The target is the DNA mismatch repair protein MutT from Bacillus.

Target sequence: MGYIEDMRQLVGNRPLILVGAHVIIINEKNELLLQLRSEKNIWCIPGGALECGESLEETAKREIYEETGLITEDLQFFHMFSGTDFFSIYPNGDQVYGVMAVYVCHHFHGSLQVDKQESKDLRFYSFDTLPETLAPQHKLILPLINGLTINKGCPAD

Starting antibody Fv (heavy chain H: and light chain L:, each numbered sequentially): VH: EVQLVESGGGLVQPGGSLRLSCAASGFIFSVYSFHWVRQAPGKGLEWVAYISVRRGRTDYADSVKGRFTISADTSKNTAYLQMNSLRAEDTAVYYCARESRRSHFGYHPRIDYWGQGTLVTVSS VL: DIQMTQSPSSLSASVGDRVTITCRASQDILSYLAWYQQKPGKAPKLLIYSASYLQSGVPSRFSGSGSGTDFTLTISSLQPEDFATYYCQQEYYGRMTFGQGTKVEIK

Modelled complex:
């Protein structure tokens, strides 16, 4: 039982403003890690909800470990998303205005661990061949990711 | 694959003690929460205890509070139920159950896996 | 505590029948309800969560509906493997409560 569950017991389905941290993990082949969620067969950038007492960086590292088994070492803040494009109504009626902090990580270690009930798959994708079924809110990151593919361009800038 | 394996059940006299174990495999143990749920012969399901390993939070049914203690050992991927001052009405099959993780802001946790249970019989 | 009352306590039905089981909560629990199937000598198995969401691997003949205090589990066409006891469980508070169970038997 965590913060969100405690709040839902008090407010029911009414809108909550919730903050999450997500990490664009990029391997040496310049591929990003995506997670196929068990529900709806949608690929997502891994991450999750901020908890009481955590910084966003702490949330990012914790959620990546929990979702993927990977240990992240250096996180760079990349972008913050909010507003009506990040409003969701979930099947159980829960309403959320999300604030999504996005980090980039080039240095990580450990082995991928997939809990098949939570995630159907974890996979590195080339930026050129991203899956069509990427989560709509995570697609808003796509126009901004060109700066992350430094191996494609001239990094002397 | 996810597995939960209970052990430690058996025959015990009233007033005695037992410790149940729930060995977990196939997932990252420390990021889940666990429940003990019991079922008396021919009866329905009764919730007993809860532990959030990550948050260190516990809770108990009123019928066992003060007598039972739930705990976890992350180095062994095992949850425990220490049962003291056992009574005849504690006779049941005891199930270990895993609570799902939150993977979305709107996701509400549920029990997604159950062990096969271990029988505790309290009889003079 | 939130009391959960199931109806009926048992029923007899034939293969192919539509089976309906109801569950009533003693207070509003929104859509925070799960349904479990338990076969004799086996552990319970999750069928439905959040009142109407089907668990992965569960056949589509199972469905759930309702919100607030009144909930329904439906089996659209009963199969031989569906003989079991069915339990509802409220997810609204951390202290779980279960219905008494509904035993489904072959006629």
């Amino acid at each position: 039982m965590g913060y969100i569950e405690d709040m839902r017991q008090l407010v029911g389905n009414r809108p909550l403003i919730l903050v999450g941290a997500h990490v664009i993990i990029i391997n040496e082949k310049n591929e990003l890690l995506l997670q196929l969620r068990s529900e709806k067969n949608i690929w997502c950038i891994p991450g999750g909800a901020l908890e009481c007492g955590e910084s966003l960086e702490e949330t990012a590292k914790r959620e990546i470990y929990e979702e993927t088994g990977l240990i992240t070492e250096d996180l760079q803040f990349f972008h913050m998303f909010s507003g009506t494009d990040f409003f969701s109504i979930y099947p159980n009626g829960d309403q959320v205005y999300g604030v999504m902090a996005v980090y980039v990580c080039h240095h990580f270690h450990g082995s991928l661990q997939v809990d098949k009930q939570e995630s159907k798959d974890l996979r590195f994708y080339s930026f050129d061949t991203l899956p069509e079924t990427l989560a709509p809110q995570h697609k808003l990151i796509l126009p901004l990711i060109n700066g992350l593919t430094i191996n494609k361009g001239c990094p002397a800038d | 694959e996810v597995q939960l394996v209970e052990s430690g059940g058996g025959l015990v006299q009233p007033g005695g003690s037992l410790r149940l174990s729930c060995a977990a495999s196939g997932f990252i143990f420390s990021v889940y929460s666990f429940h003990w749920v019991r079922q008396a012969p021919g009866k329905g399901l009764e919730w007993v205890a809860y532990i959030s390993v990550r948050r260190g939070r516990t809770d108990y049914a009123d019928s066992v509070k003060g007598r039972f203690t739930i705990s976890a050992d992350t180095s062994k991927n095992t949850a425990y139920l220490q049962m003291n001052s056992l009574r005849a009405e504690d006779t049941a099959v005891y199930y270990c159950a895993r609570e799902s993780r939150r993977s979305h802001f709107g996701y509400h946790p549920r029990i997604d896996y159950w062990g096969q249970g271990t029988l505790v019989t309290v009889s003079s | 505590d939130i009391q959960m009352t199931q109806s009926p306590s048992s029923l007899s039905a034939s293969v192919g029948d539509r089976v309906t089981i109801t569950c009533r909560a003693s207070q509003d629990i929104l859509s925070y309800l799960a349904w479990y199937q338990q076969k004799p000598g086996k552990a319970p198995k999750l069928l439905i969560y959040s009142a109407s969401y089907l668990q992965s691997g569960v056949p589509s003949r199972f469905s759930g509906s309702g919100s607030g205090t009144d909930f329904t589990l439906t089996i659209s066409s009963l199969q031989p493997e569906d003989f079991a006891t069915y339990y509802c469980q409220q997810e609204y508070y951390g202290r779980m409560t279960f219905g008494q169970g509904t035993k489904v038997e072959i006629k």

Every structure and outcome here is a computed prediction, and none rests on measurement.

## Step 1: L:Y92V

L:Tyr92, in CDR-L3, lies against the target's Gln9 and hydrogen-bonds with it. The change to valine is predicted to be neutral. Valine makes no lasting contact, but neighbouring L:Tyr93 gains a backbone hydrogen bond to Gln9 and touches Glu5, which may compensate. The starting design remains the running best.

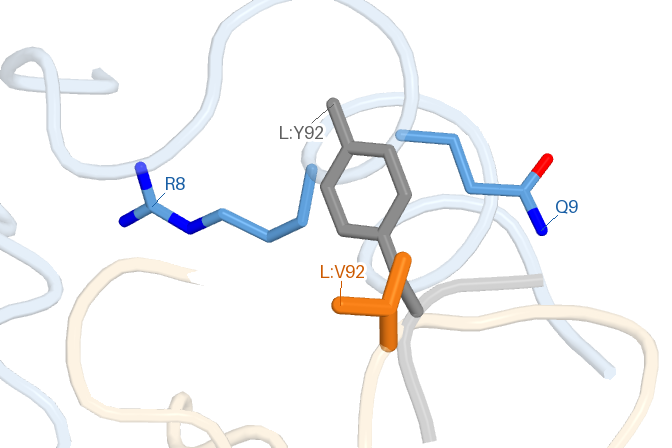
L:Y92V beside target Arg8 and Gln9, with the old side chain gray, the new one orange and target residues blue. Only one of the repeated predictions is pictured each time, with dashes for its possible hydrogen bonds; the description keeps to bonds found in a majority of the models.

## Step 2: H:V31H

H:Val31, in CDR-H1, rests against Glu66 on a target helix. Histidine here is expected to hurt. It keeps that contact and hydrogen-bonds to the Glu66 backbone, but H:Ile28 leaves Tyr65 and H:Arg98 loses its salt bridge to Asp115. The larger ring probably displaces its surroundings, so valine stays.

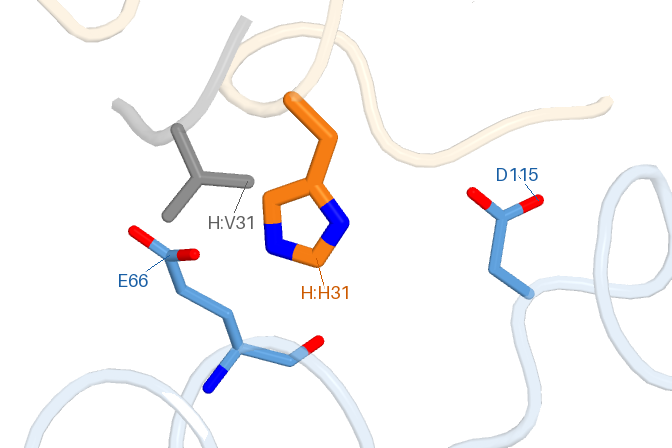
H:V31H with target Glu66 and Asp115.

## Step 3: H:S103R

H:Ser103, in CDR-H3, hydrogen-bonds through its backbone to the target's Arg37. With arginine, the modelled interface improves. The backbone bond survives, the new side chain forms a salt bridge with Glu39, and H:Arg101 gains one with Glu118. A long, positive side chain likely reaches acidic groups that serine cannot. This design becomes the running best.

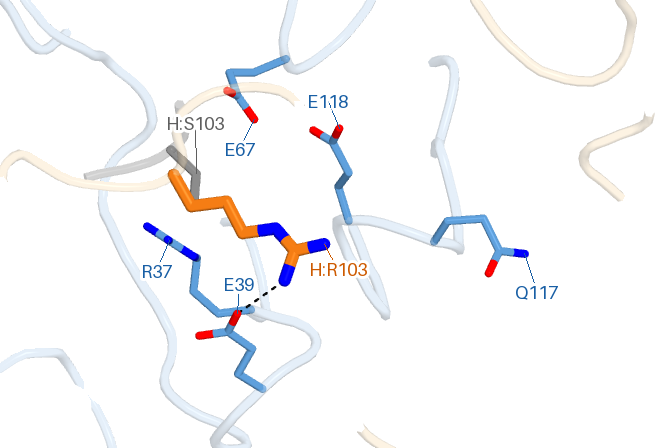
H:S103R among target Arg37, Glu39, Glu67, Gln117 and Glu118.

## Step 4: H:F105P

H:Phe105 nestles against Leu18, Val19, Gly20, Ala49, Tyr90 and Val96, a largely hydrophobic patch on the target's strands. Proline is predicted to weaken binding. It still touches Leu18, Tyr90 and Val96 but misses the rest. Its small ring probably underfills the site and may constrain the loop. Phenylalanine is retained.

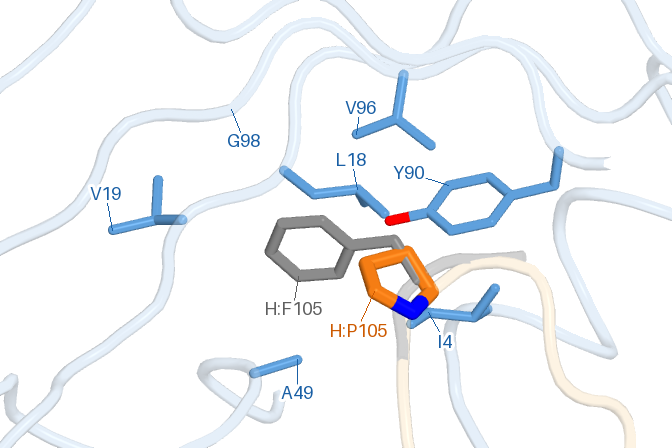
H:F105P with target Ile4, Leu18, Val19, Ala49, Tyr90, Val96 and Gly98.

## Step 5: H:H104L

H:His104 leans on the target's Tyr90. Replacing it with leucine is predicted to be strongly deleterious. Leucine contacts Leu18, Val19, Gly20, His22, Gly48 and Ala49, and its backbone hydrogen-bonds to Tyr90. Meanwhile H:Phe105 loses Val19 and H:Arg101 loses Glu118. Leucine seems to intrude on the phenylalanine's patch and rearrange the loop, so more contacts need not mean a better fit. The change is dropped.

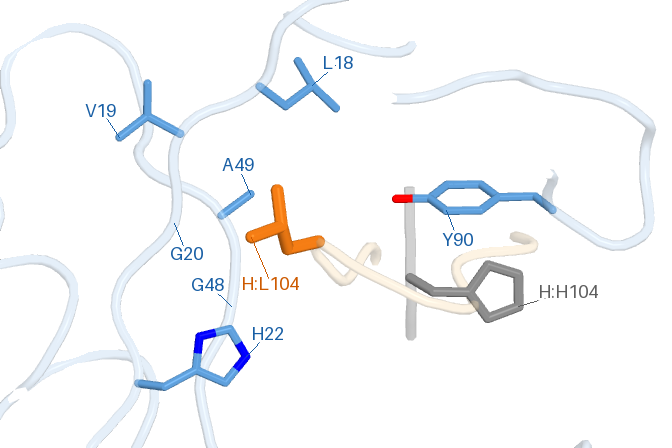
H:H104L, with the old binder laid onto the new pose, near target Leu18, Val19, Gly20, His22, Gly48, Ala49 and Tyr90.

## Step 6: H:R102K

H:Arg102 lies against Ile4 and forms a salt bridge with Glu5 on the target's N-terminal helix. The modelled interface deteriorates sharply with lysine. It leaves both partners and only grazes Glu118, while H:Arg101 and H:Arg103 lose their bridges to Glu118 and Glu39, respectively. Charge alone is apparently insufficient: arginine's reach and flat guanidinium group may hold the loop in place. Arginine stays.

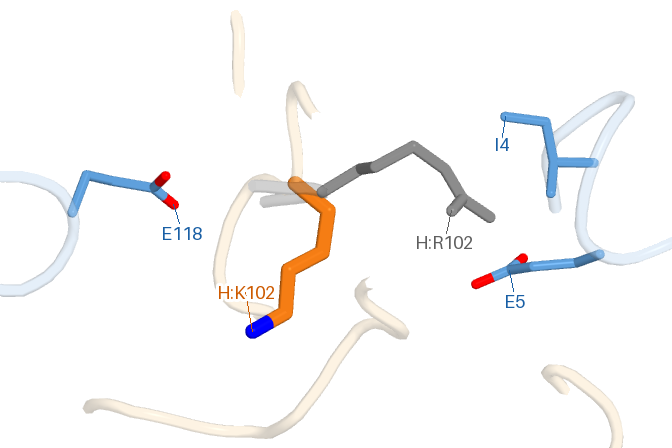
H:R102K with target Ile4, Glu5 and Glu118.

## Step 7: L:Y32L

L:Tyr32, in CDR-L1, touches the target's Asn92 and hydrogen-bonds to Asp94. Leucine is expected to hurt. It only brushes Asn92 and offers Asp94 no donor, which probably explains the loss. The running best is unchanged.

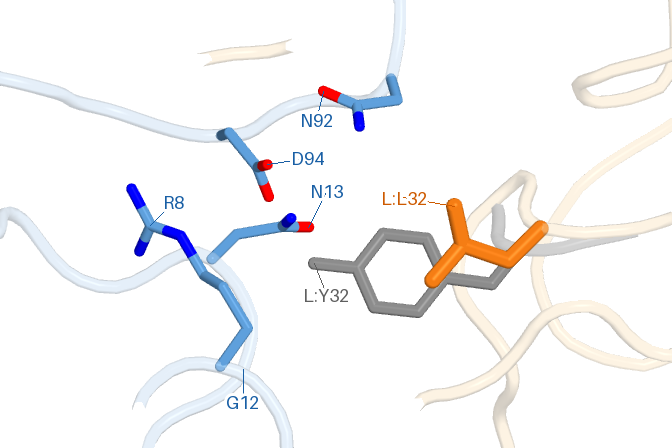
L:Y32L among target Arg8, Gly12, Asn13, Asn92 and Asp94.

## Step 8: H:Y113F

H:Tyr113, at the end of CDR-H3, contacts and hydrogen-bonds to Gln117 in a target loop. Removing its hydroxyl makes no clear difference to predicted binding. Phenylalanine hardly reaches Gln117, suggesting that this bond contributes little. With nothing gained, tyrosine is kept.

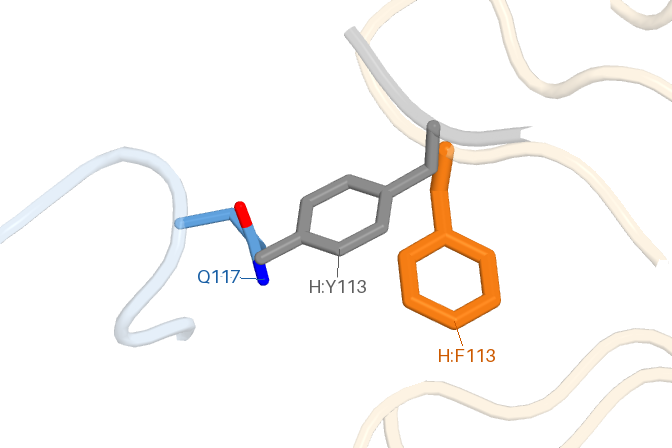
H:Y113F beside target Gln117.

## Step 9: H:R101K

H:Arg101 forms salt bridges with the target's Glu63, Glu66 and Glu118. Lysine is predicted to strengthen binding. It keeps Glu63 and Glu66 and trades Glu118 for Glu67, so its partners all lie on one helix. Its compact charged tip may suit this glutamate cluster better. The change joins H:S103R in the running best.

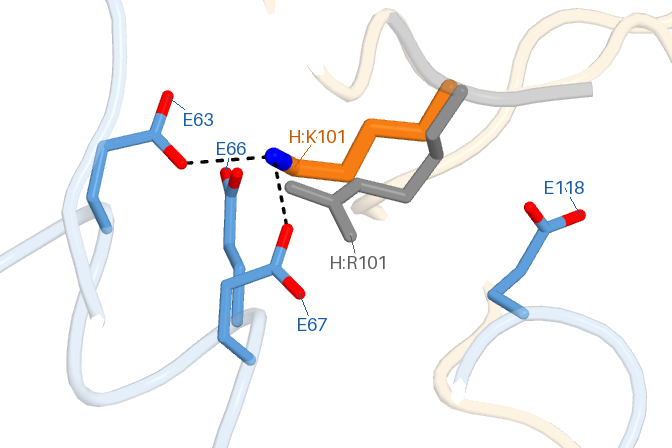
H:R101K with target Glu63, Glu66, Glu67 and Glu118.

## Step 10: H:S100A

H:Ser100 makes only glancing contact with the target's Glu118. The change to alanine is predicted to be deleterious. Alanine has no steady partner, H:Lys101 loses its Glu63 bridge, and H:Glu99 loses a hydrogen bond to the Met1 backbone. Direct contacts explain little here; the hydroxyl may support the loop's shape. Serine stays.

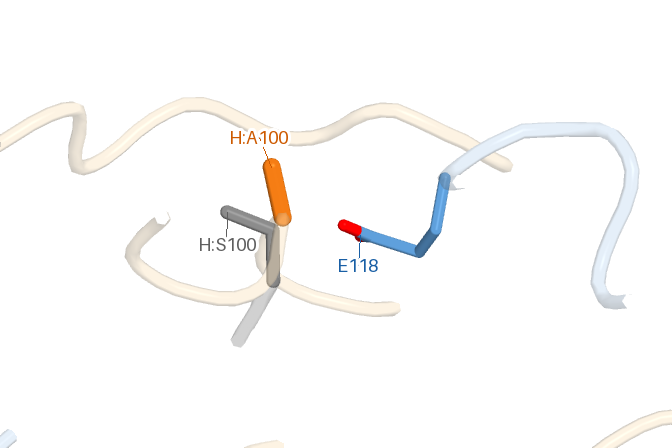
H:S100A near target Glu118.

## Step 11: L:Y32F

In the running best, L:Tyr32 touches the target's Arg8 and Asn92 and hydrogen-bonds to Asp94. With phenylalanine, the modelled interface deteriorates. The ring only skims Asn92 and Asp94 and leaves Arg8. Since only the hydroxyl is removed, its bond to Asp94 likely holds the ring in position. The change is set aside.

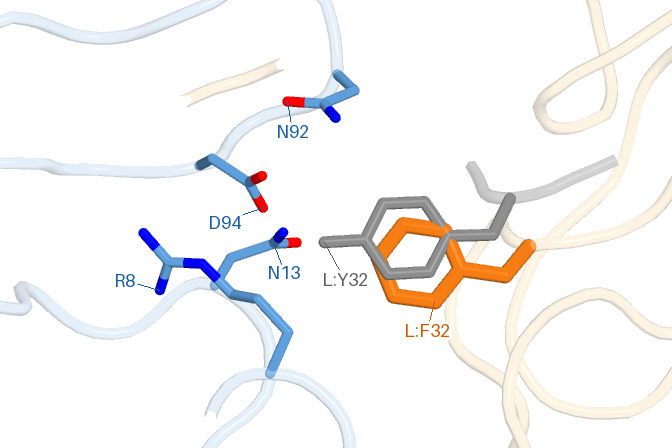
L:Y32F with target Arg8, Asn13, Asn92 and Asp94.

## Step 12: H:V31T

H:Val31 still sits against the target's Glu66. Threonine, similar in shape but polar, is predicted to weaken binding. It preserves the contact, but H:Lys101 loses its Glu63 bridge. Both threonine and histidine disturb neighbouring contacts, hinting that a small nonpolar group fits best, though the cause is unclear. Valine remains.

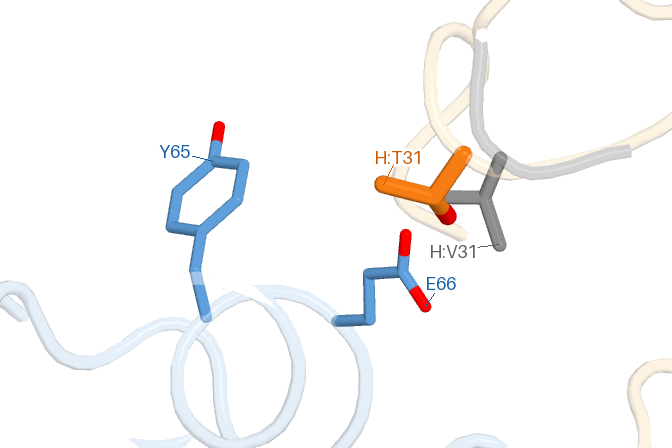
H:V31T beside target Tyr65 and Glu66.

## Step 13: H:Y32R

H:Tyr32, in CDR-H1, hydrogen-bonds to the target's Asp115. Arginine here is expected to hurt. It forms salt bridges with Asp115 and Glu118, yet H:Arg55 slips off Met1 and Gly2, and H:His108 shifts from Glu5 to Arg8 and Asp94. H:Arg103 already pairs with Asp115 and Glu118, so another positive charge may compete with it. Tyrosine is retained.

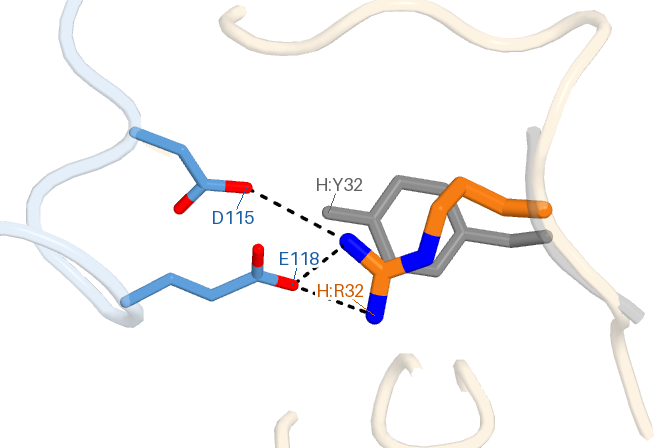
H:Y32R with target Asp115 and Glu118.

## Step 14: L:Y32W

L:Tyr32 contacts the target's Arg8, Asn92 and Asp94. Tryptophan is predicted to be deleterious. It keeps only Arg8, while H:His108 leaves Glu5 to bond with Asn92 and Asp94. Like leucine and phenylalanine, tryptophan loses the hydrogen bond to Asp94, which suggests that tyrosine's hydroxyl matters more than bulk. The change is not kept.

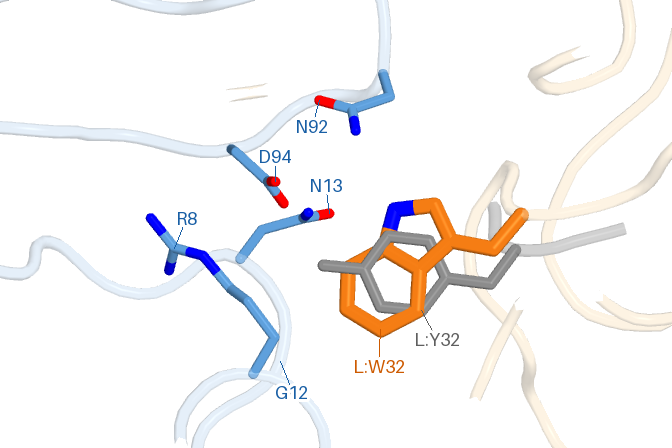
L:Y32W among target Arg8, Gly12, Asn13, Asn92 and Asp94.

## The resulting design

The best design overall comes from step 9 and carries H:S103R and H:R101K. It is predicted to bind better than the start, with moderate confidence in the modelled interface.

Its sequence: VH: EVQLVESGGGLVQPGGSLRLSCAASGFIFSVYSFHWVRQAPGKGLEWVAYISVRRGRTDYADSVKGRFTISADTSKNTAYLQMNSLRAEDTAVYYCARESKRRHFGYHPRIDYWGQGTLVTVSS VL: DIQMTQSPSSLSASVGDRVTITCRASQDILSYLAWYQQKPGKAPKLLIYSASYLQSGVPSRFSGSGSGTDFTLTISSLQPEDFATYYCQQEYYGRMTFGQGTKVEIK

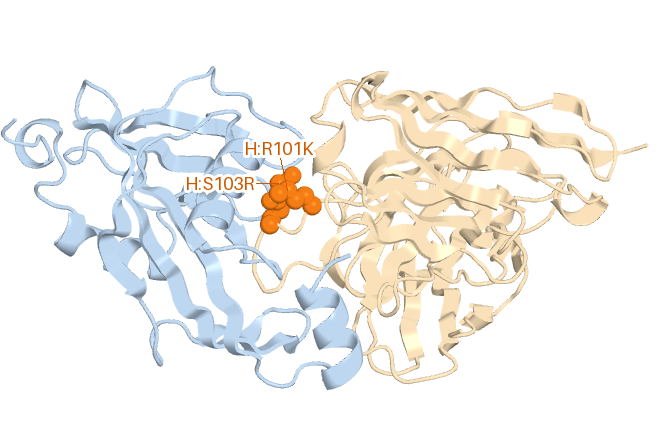
The whole final complex, with the target pale blue, the binder pale orange and the side chains that differ from the start as orange spheres.

## What this target wants

The predictions favor a CDR-H3 that combines well-placed positive charges with an aromatic anchor. H:Lys101 suits the target's Glu63, Glu66 and Glu67, whereas H:102 needs arginine over lysine against Ile4 and Glu5. H:Arg103 supplies a long cation that, in the final model, pairs with Glu67, Asp115 and Glu118, leaving Glu39 to H:His104. H:Phe105 fills the hydrophobic patch around Leu18 and Val96.

Around this core, the models favor tyrosine at L:32 for Asp94, tyrosine at H:32 for Asp115, valine at H:31 and serine at H:100. The CDR-H2 arginines H:Arg54, H:Arg55 and H:Arg57 also meet acidic target residues but are untested. L:92 and H:113 each tolerate the substitution tried.

The predictions argue against shrinking H:Phe105, putting leucine beside it at H:104, removing the hydroxyl at L:32 or H:100, and adding a positive charge at H:32, where the nearby acidic residues already have a partner.